Biochemist: How can a minibinder grip a sheet where exposed backbone and hydrophobic side chains lie among charged residues? The target is a DUF3168 domain-containing protein from Rhodobacterales: MDKGPALALQVAVIAALRADLSISELVADRIYDEPPEGAKFPYVRLGAIEPFPQRTSSTDGVRLMFGIEAHSRPIAGRVEATRINEAVIALLGGRTQALSLEGHRMVSLEWMTQTTGRETDGKSYLGITAFQALIEPSGS

The starting binder is: GRKIEAPRLYHPLEDYPIFDVDVDVAADADDDQLAFIGKVLMRHAESDDPDEPEEIREQRRAAVREFVRRIRERSQEYIERERRRQ

The two are predicted to dock like this:
Amino acid sequence: MDKGPALALQVAVIAALRADLSISELVADRIYDEPPEGAKFPYVRLGAIEPFPQRTSSTDGVRLMFGIEAHSRPIAGRVEATRINEAVIALLGGRTQALSLEGHRMVSLEWMTQTTGRETDGKSYLGITAFQALIEPSGS
Amino acid sequence: GRKIEAPRLYHPLEDYPIFDVDVDVAADADDDQLAFIGKVLMRHAESDDPDEPEEIREQRRAAVREFVRRIRERSQEYIERERRRQ
Repeated sequence: MDKGPALALQVAVIAALRADLSISELVADRIYDEPPEGAKFPYVRLGAIEPFPQRTSSTDGVRLMFGIEAHSRPIAGRVEATRINEAVIALLGGRTQALSLEGHRMVSLEWMTQTTGRETDGKSYLGITAFQALIEPSGS
Repeated sequence: GRKIEAPRLYHPLEDYPIFDVDVDVAADADDDQLAFIGKVLMRHAESDDPDEPEEIREQRRAAVREFVRRIRERSQEYIERERRRQ
């Protein structure tokens, strides 16, 4: 009947990424949960959304963490991955209103980390931004 | 956030970096957030190359574990300091 909070969050995050002009300028429509074989660079991948135990007394809330991956070519270097990371943080960091959740309410959306690094093939770059969401049902 | 330099490691025989990651972390990460941050850092240590020596993979993983330990120490000190102010 109701979407679970992780699915609602996944749908909302992908929709927000696709709607953002700064991200579209960097990656066009290349936003995936599972990139196709031979995906063109640069692209963004939404990592798995992971639940964690609640540390508060909220009985209805769910604590979820997720990462957003920026995949960049060697020619564009660390700078391109960094620019994508920065655009993602600008969209999502501290901005509960950035996400429209079906059947749920976003209580908080917090930035946790950003990373950029050279992939082990020595040729491409990976950026990751990570966030925590606290989500409650909206009621029925 | 807090920018923290990770150690850079180079291939012992072919002068290229085997671990080269820049990290910026929220100051007040709790244990569950640190566990997730550890997974993020481990993703940078992963390799698809079946021919890569296990010693090199283990060096990358060890570097990640040490870096996570350092982040945890700083975060615990920050959290404890903020708790005392209350």

Structural biologist: It pairs its second strand with the sheet's edge and lays its first helix across the face. All structures and binding effects here are computed predictions, awaiting experimental testing.

Biochemist: What comes of mutating binder alanine 26 to arginine and glycine 38 to alanine?

Structural biologist: This variant ranks better and becomes the running best. Arg26, on the pairing strand, keeps the backbone hydrogen bond to target Met112, adding a salt bridge to Glu110 and a hydrogen bond to Trp111's backbone. Ala38 makes no steady contact but may stabilize the helix, so either mutation could contribute.

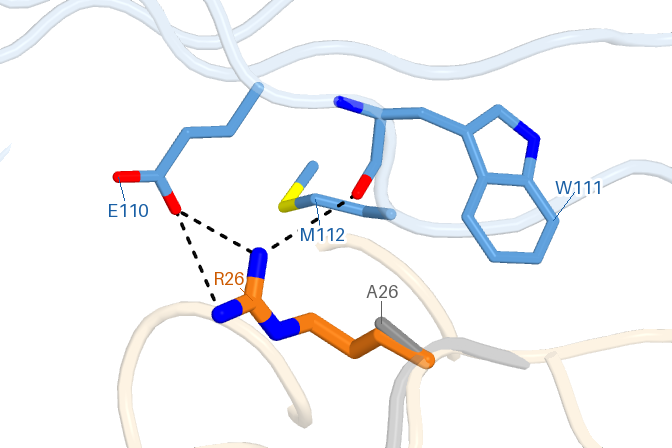
Alanine 26 to arginine, with the old side chain gray, the new orange, and target Glu110, Trp111 and Met112 blue. Dashes in these pictures mark polar contacts in a single prediction; some don't hold up in repeat predictions, and the text doesn't count them.

Biochemist: And isoleucine 37 to serine with arginine 43 to lysine?

Structural biologist: That ranks worse. On the helix, Ser37 swaps packing against target Thr113 for a hydrogen bond. Lys43 keeps the salt bridge to target Glu69, but loses Glu119 and Leu126 and approaches the positively charged Arg45.

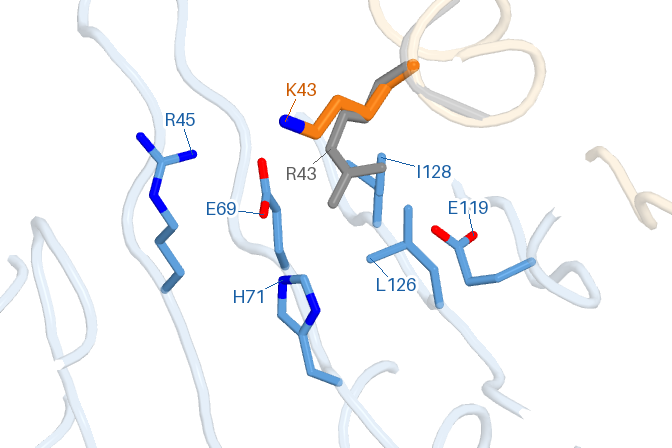
Arginine 43 to lysine, with target Arg45, Glu69 and Glu119.

Biochemist: What about aspartate 15 to glycine and aspartate 24 to glutamate?

Structural biologist: The ranking is essentially unchanged, and neither is kept. Loop position 15 has no steady contact either way. Glu24 gains a hydrogen bond to target Gln114, perhaps offset by lost contacts with target Arg118.

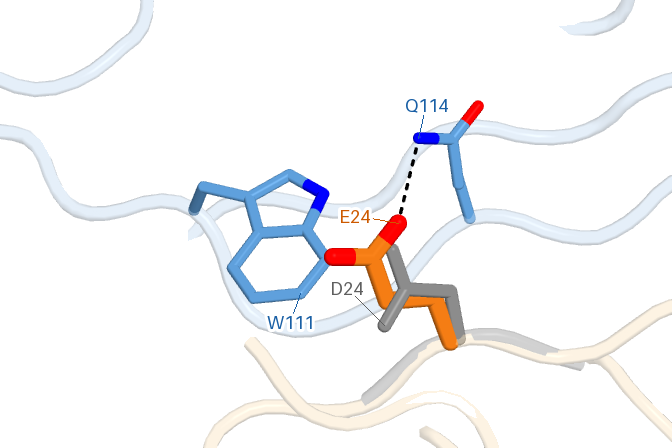
Aspartate 24 to glutamate, with target Trp111 and Gln114.

Biochemist: Tyrosine 10 to glutamine, arginine 43 to asparagine and alanine 45 to glutamate?

Structural biologist: By the model, binding is far less likely. The short, neutral Asn43 loses the salt bridges to target Glu69 and Glu119 and the packing against Leu126 and Ile128. That plausibly dominates, although the other two mutations also remove glancing contacts.

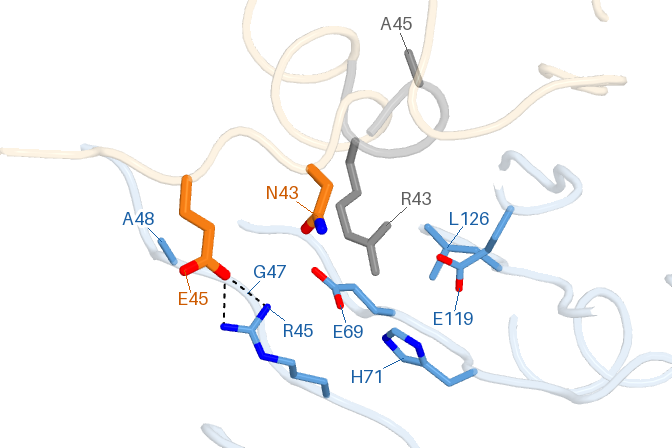
Arginine 43 to asparagine and alanine 45 to glutamate, with target Glu69, Glu119 and Leu126.

Biochemist: How about valine 25 to leucine, arginine 26 to methionine and phenylalanine 36 to methionine?

Structural biologist: It ranks far worse, and the binder shifts. On the helix, Met36 retains only part of the ring's footprint, losing target Glu50, Phe52 and Ala130. Met26 disengages, while position 25 moves from target Thr113 to Met112.

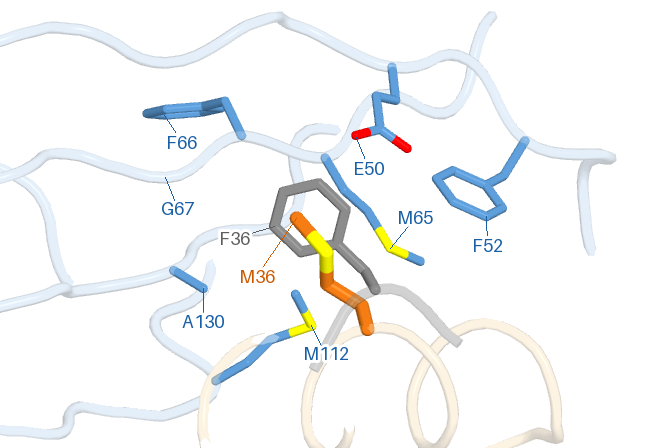
Phenylalanine 36 to methionine, with target Phe52, Met65, Phe66 and Met112.

Biochemist: Arginine 26 to phenylalanine, glutamine 33 to arginine and arginine 43 to histidine?

Structural biologist: This also ranks far worse. The binder repositions, leaving Phe26 without a steady partner. Arg33 reaches target Glu110 but gives up the hydrogen bond to Gln132, and His43 replaces its salt bridges with a hydrogen bond to target Glu119.

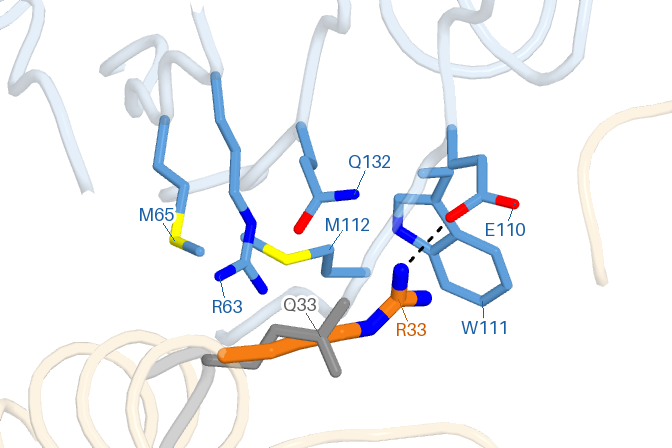
Glutamine 33 to arginine, with target Glu110, Met112 and Gln132.

Biochemist: What happens with arginine 26 to tryptophan and isoleucine 37 to leucine?

Structural biologist: The model makes it far less likely to bind. Trp26 rests against target Thr113 in a shifted arrangement, without the Glu110 salt bridge or Met112 backbone pairing. Leu37 adds packing against target Met112, apparently too little to compensate.

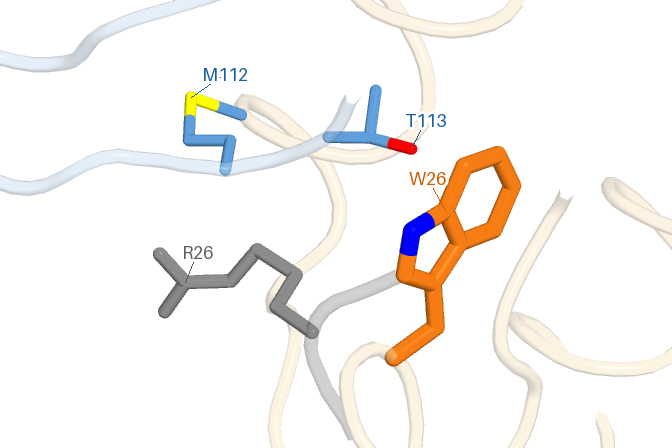
Arginine 26 to tryptophan near target Met112 and Thr113, with the old binder laid onto the new pose.

Biochemist: And aspartate 20 to glutamate with valine 25 to phenylalanine?

Structural biologist: The pair ranks worse. Glu20 bridges to target Arg118 as well as Arg78, and Phe25 still touches target Thr113. However, binder Arg26 and Glu46 lose hydrogen bonds, possibly because the bulky ring disturbs the fit.

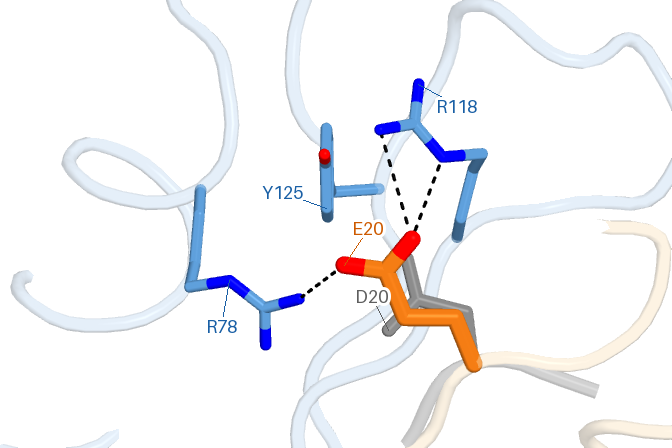
Aspartate 20 to glutamate, with target Arg78 and Arg118.

Biochemist: Arginine 26 to proline, alanine 38 to glycine and arginine 74 to alanine?

Structural biologist: Binding becomes less likely, by the model. Proline has neither a charge nor a backbone NH, so position 26 loses the salt bridge to target Glu110 and the hydrogen bond to Met112. Binder positions 38 and 74 lack steady contacts but could affect folding.

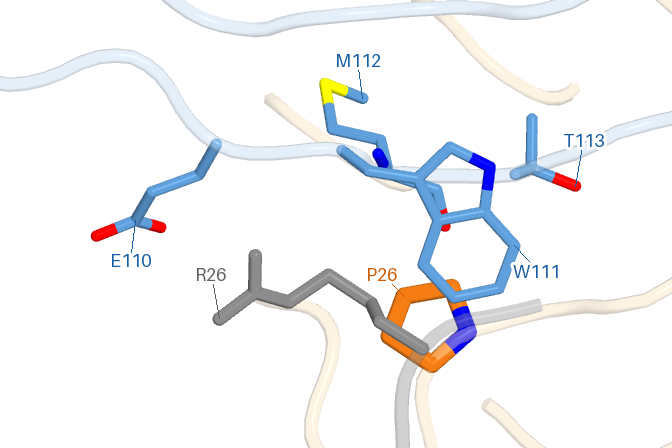
Arginine 26 to proline, with target Glu110, Trp111 and Met112.

Biochemist: What of arginine 8 to leucine, aspartate 22 to serine and valine 23 to alanine?

Structural biologist: It ranks about level, so the running best stands. Leu8 removes a positive charge near target Arg78, while Ser22 trades its Arg78 salt bridge for a hydrogen bond to target Thr116. Ala23 only grazes the sheet. Gains and losses may cancel.

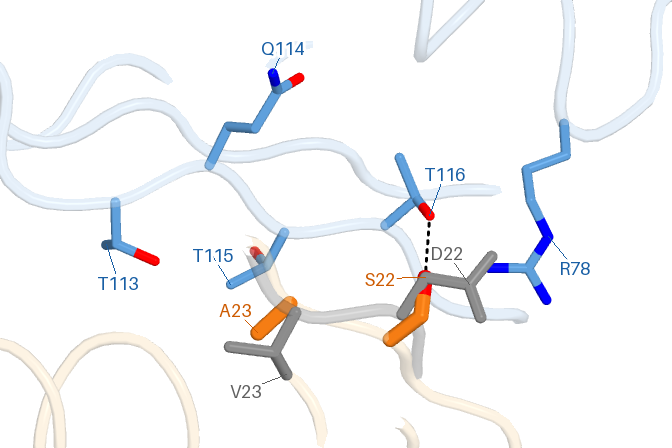
Aspartate 22 to serine and valine 23 to alanine, with target Arg78, Thr115 and Thr116.

Biochemist: Aspartate 22 to glutamate and valine 23 to aspartate?

Structural biologist: That ranks far worse. The binder shifts and both strand positions let go, including the backbone pairing with target Thr116. A carboxylate is probably costly to bury where valine lay against target Thr115.

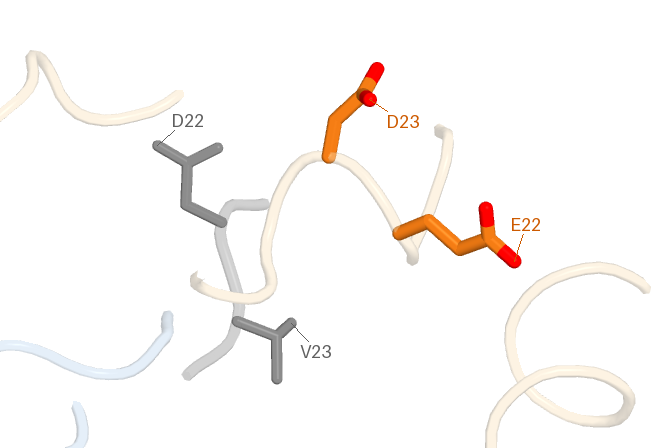
Aspartate 22 to glutamate and valine 23 to aspartate, with the old binder laid onto the new pose and no target residue near enough to draw.

Biochemist: And leucine 41 to phenylalanine with serine 47 to aspartate?

Structural biologist: The variant is far less likely to bind, by the model. Phe41 makes fuller contact with target Thr115, and Asp47 still brushes target Thr120. Binder Pro17 and Val25 lose packing, but the contacts hardly explain so large a drop.

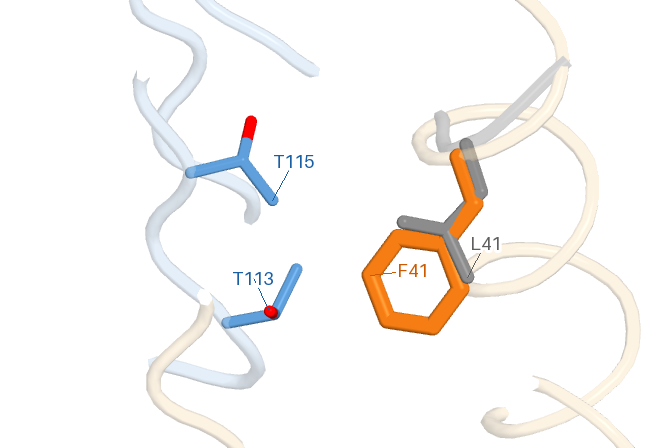
Leucine 41 to phenylalanine, with target Thr113 and Thr115.

Biochemist: Arginine 43 to leucine and histidine 44 to serine?

Structural biologist: Together they rank worse. Leu43 touches target Glu69 and Ile128 but cannot form salt bridges. Ser44 preserves the hydrogen bond to target Thr115 while losing the ring's packing against the sheet.

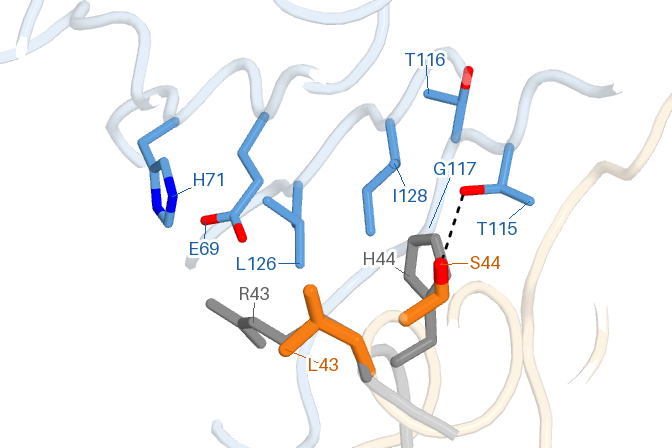
Arginine 43 to leucine and histidine 44 to serine, with target Glu69, Thr115 and Ile128.

Biochemist: How about glutamine 33 to tyrosine, isoleucine 37 to aspartate and leucine 41 to serine?

Structural biologist: It ranks far worse, with no reliable placement from which to read new contacts. The original residues face target Met65, Met112, Thr113 and Thr115, so added bulk and lost hydrophobicity may spoil this helix face.

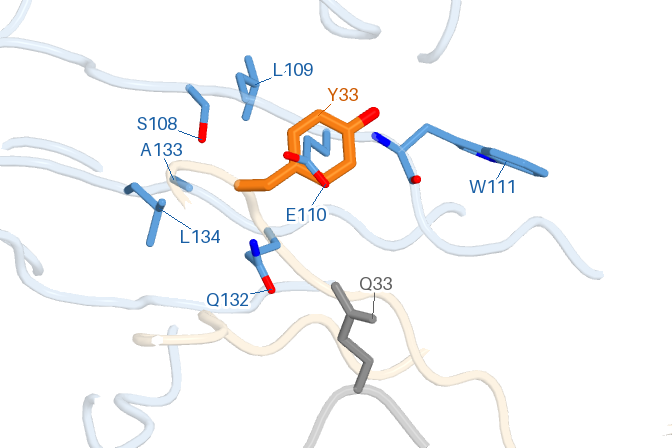
Glutamine 33 to tyrosine near target Glu110 and Gln132, with the variant laid onto the earlier pose.

Biochemist: Glutamate 5 to phenylalanine, isoleucine 18 to proline and aspartate 20 to glutamate?

Structural biologist: This ranks better and becomes the running best. Loop residues Phe5 and Pro18 make no steady contact, and Glu20 loses the salt bridge to target Arg78 and backbone pairing with Arg118. Elsewhere, binder Ile4 meets target Trp111, and binder Asp24 gains contacts with target Gln114. The benefit may be indirect, and no single mutation can be credited.

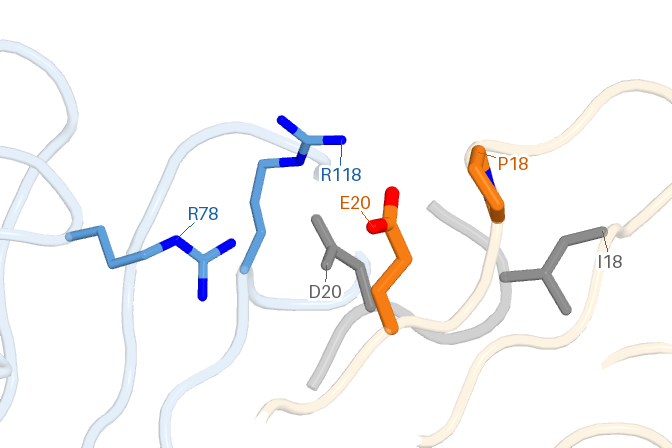
Aspartate 20 to glutamate and isoleucine 18 to proline, with target Arg78 and Arg118.

Biochemist: And valine 21 to leucine with arginine 60 to alanine?

Structural biologist: It ranks worse. Leu21 only skims target Thr115, where valine packed, and Ala60, on the second helix, loses target Thr120. Binder Arg43 also loses its bridge to target Glu119, though binder Glu20 gains one to Arg78.

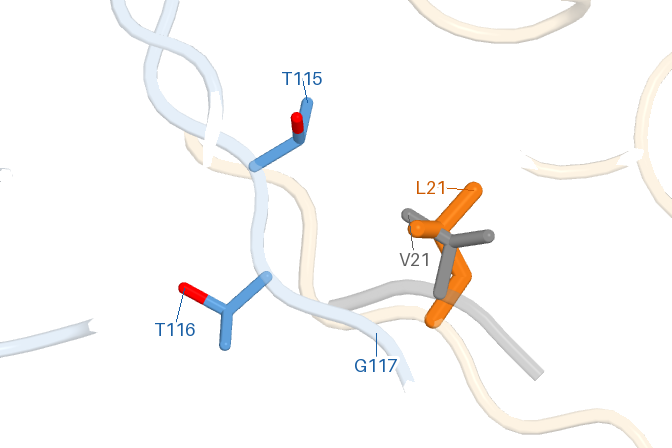
Valine 21 to leucine, with target Thr115, Thr116 and Gly117.

Biochemist: Which design is best overall?

Structural biologist: The one carrying Phe5, Pro18, Glu20, Arg26 and Ala38, which ranks far better than the start and has a confidently predicted interface: GRKIFAPRLYHPLEDYPPFEVDVDVRADADDDQLAFIAKVLMRHAESDDPDEPEEIREQRRAAVREFVRRIRERSQEYIERERRRQ

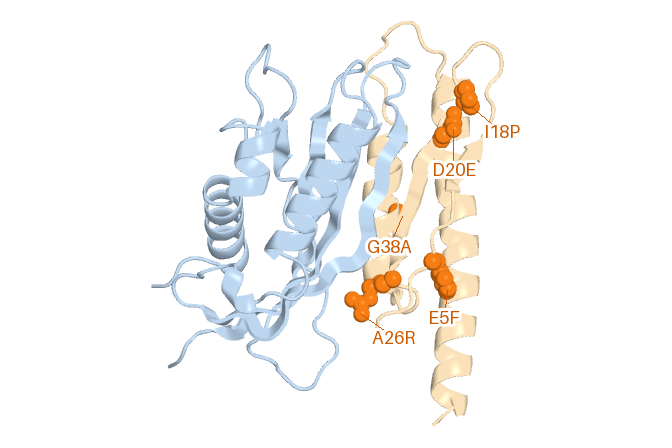
The final complex, target pale blue and binder pale orange, with side chains that differ from the start as orange spheres.

Biochemist: So what does this target want from a binder?

Structural biologist: The predictions favor a strand whose positions 22, 24 and 26 pair with target Thr116, Gln114 and Met112, with compact valines at 21, 23 and 25 and Arg26 reaching target Glu110. On the helix, they favor aromatic Phe36 in the hydrophobic patch, polar Gln33, nonpolar Ile37, the His44 ring against the sheet, and Arg43 spanning target Glu69 and Glu119. Binder Asp30, Asp32 and Lys39 supply further salt bridges, though no variant tests them.

They disfavor proline or hydrophobic replacements at 26, shorter residues at 43, and negative charge at 23 or 37. Since every variant combines mutations, these individual preferences remain inferences.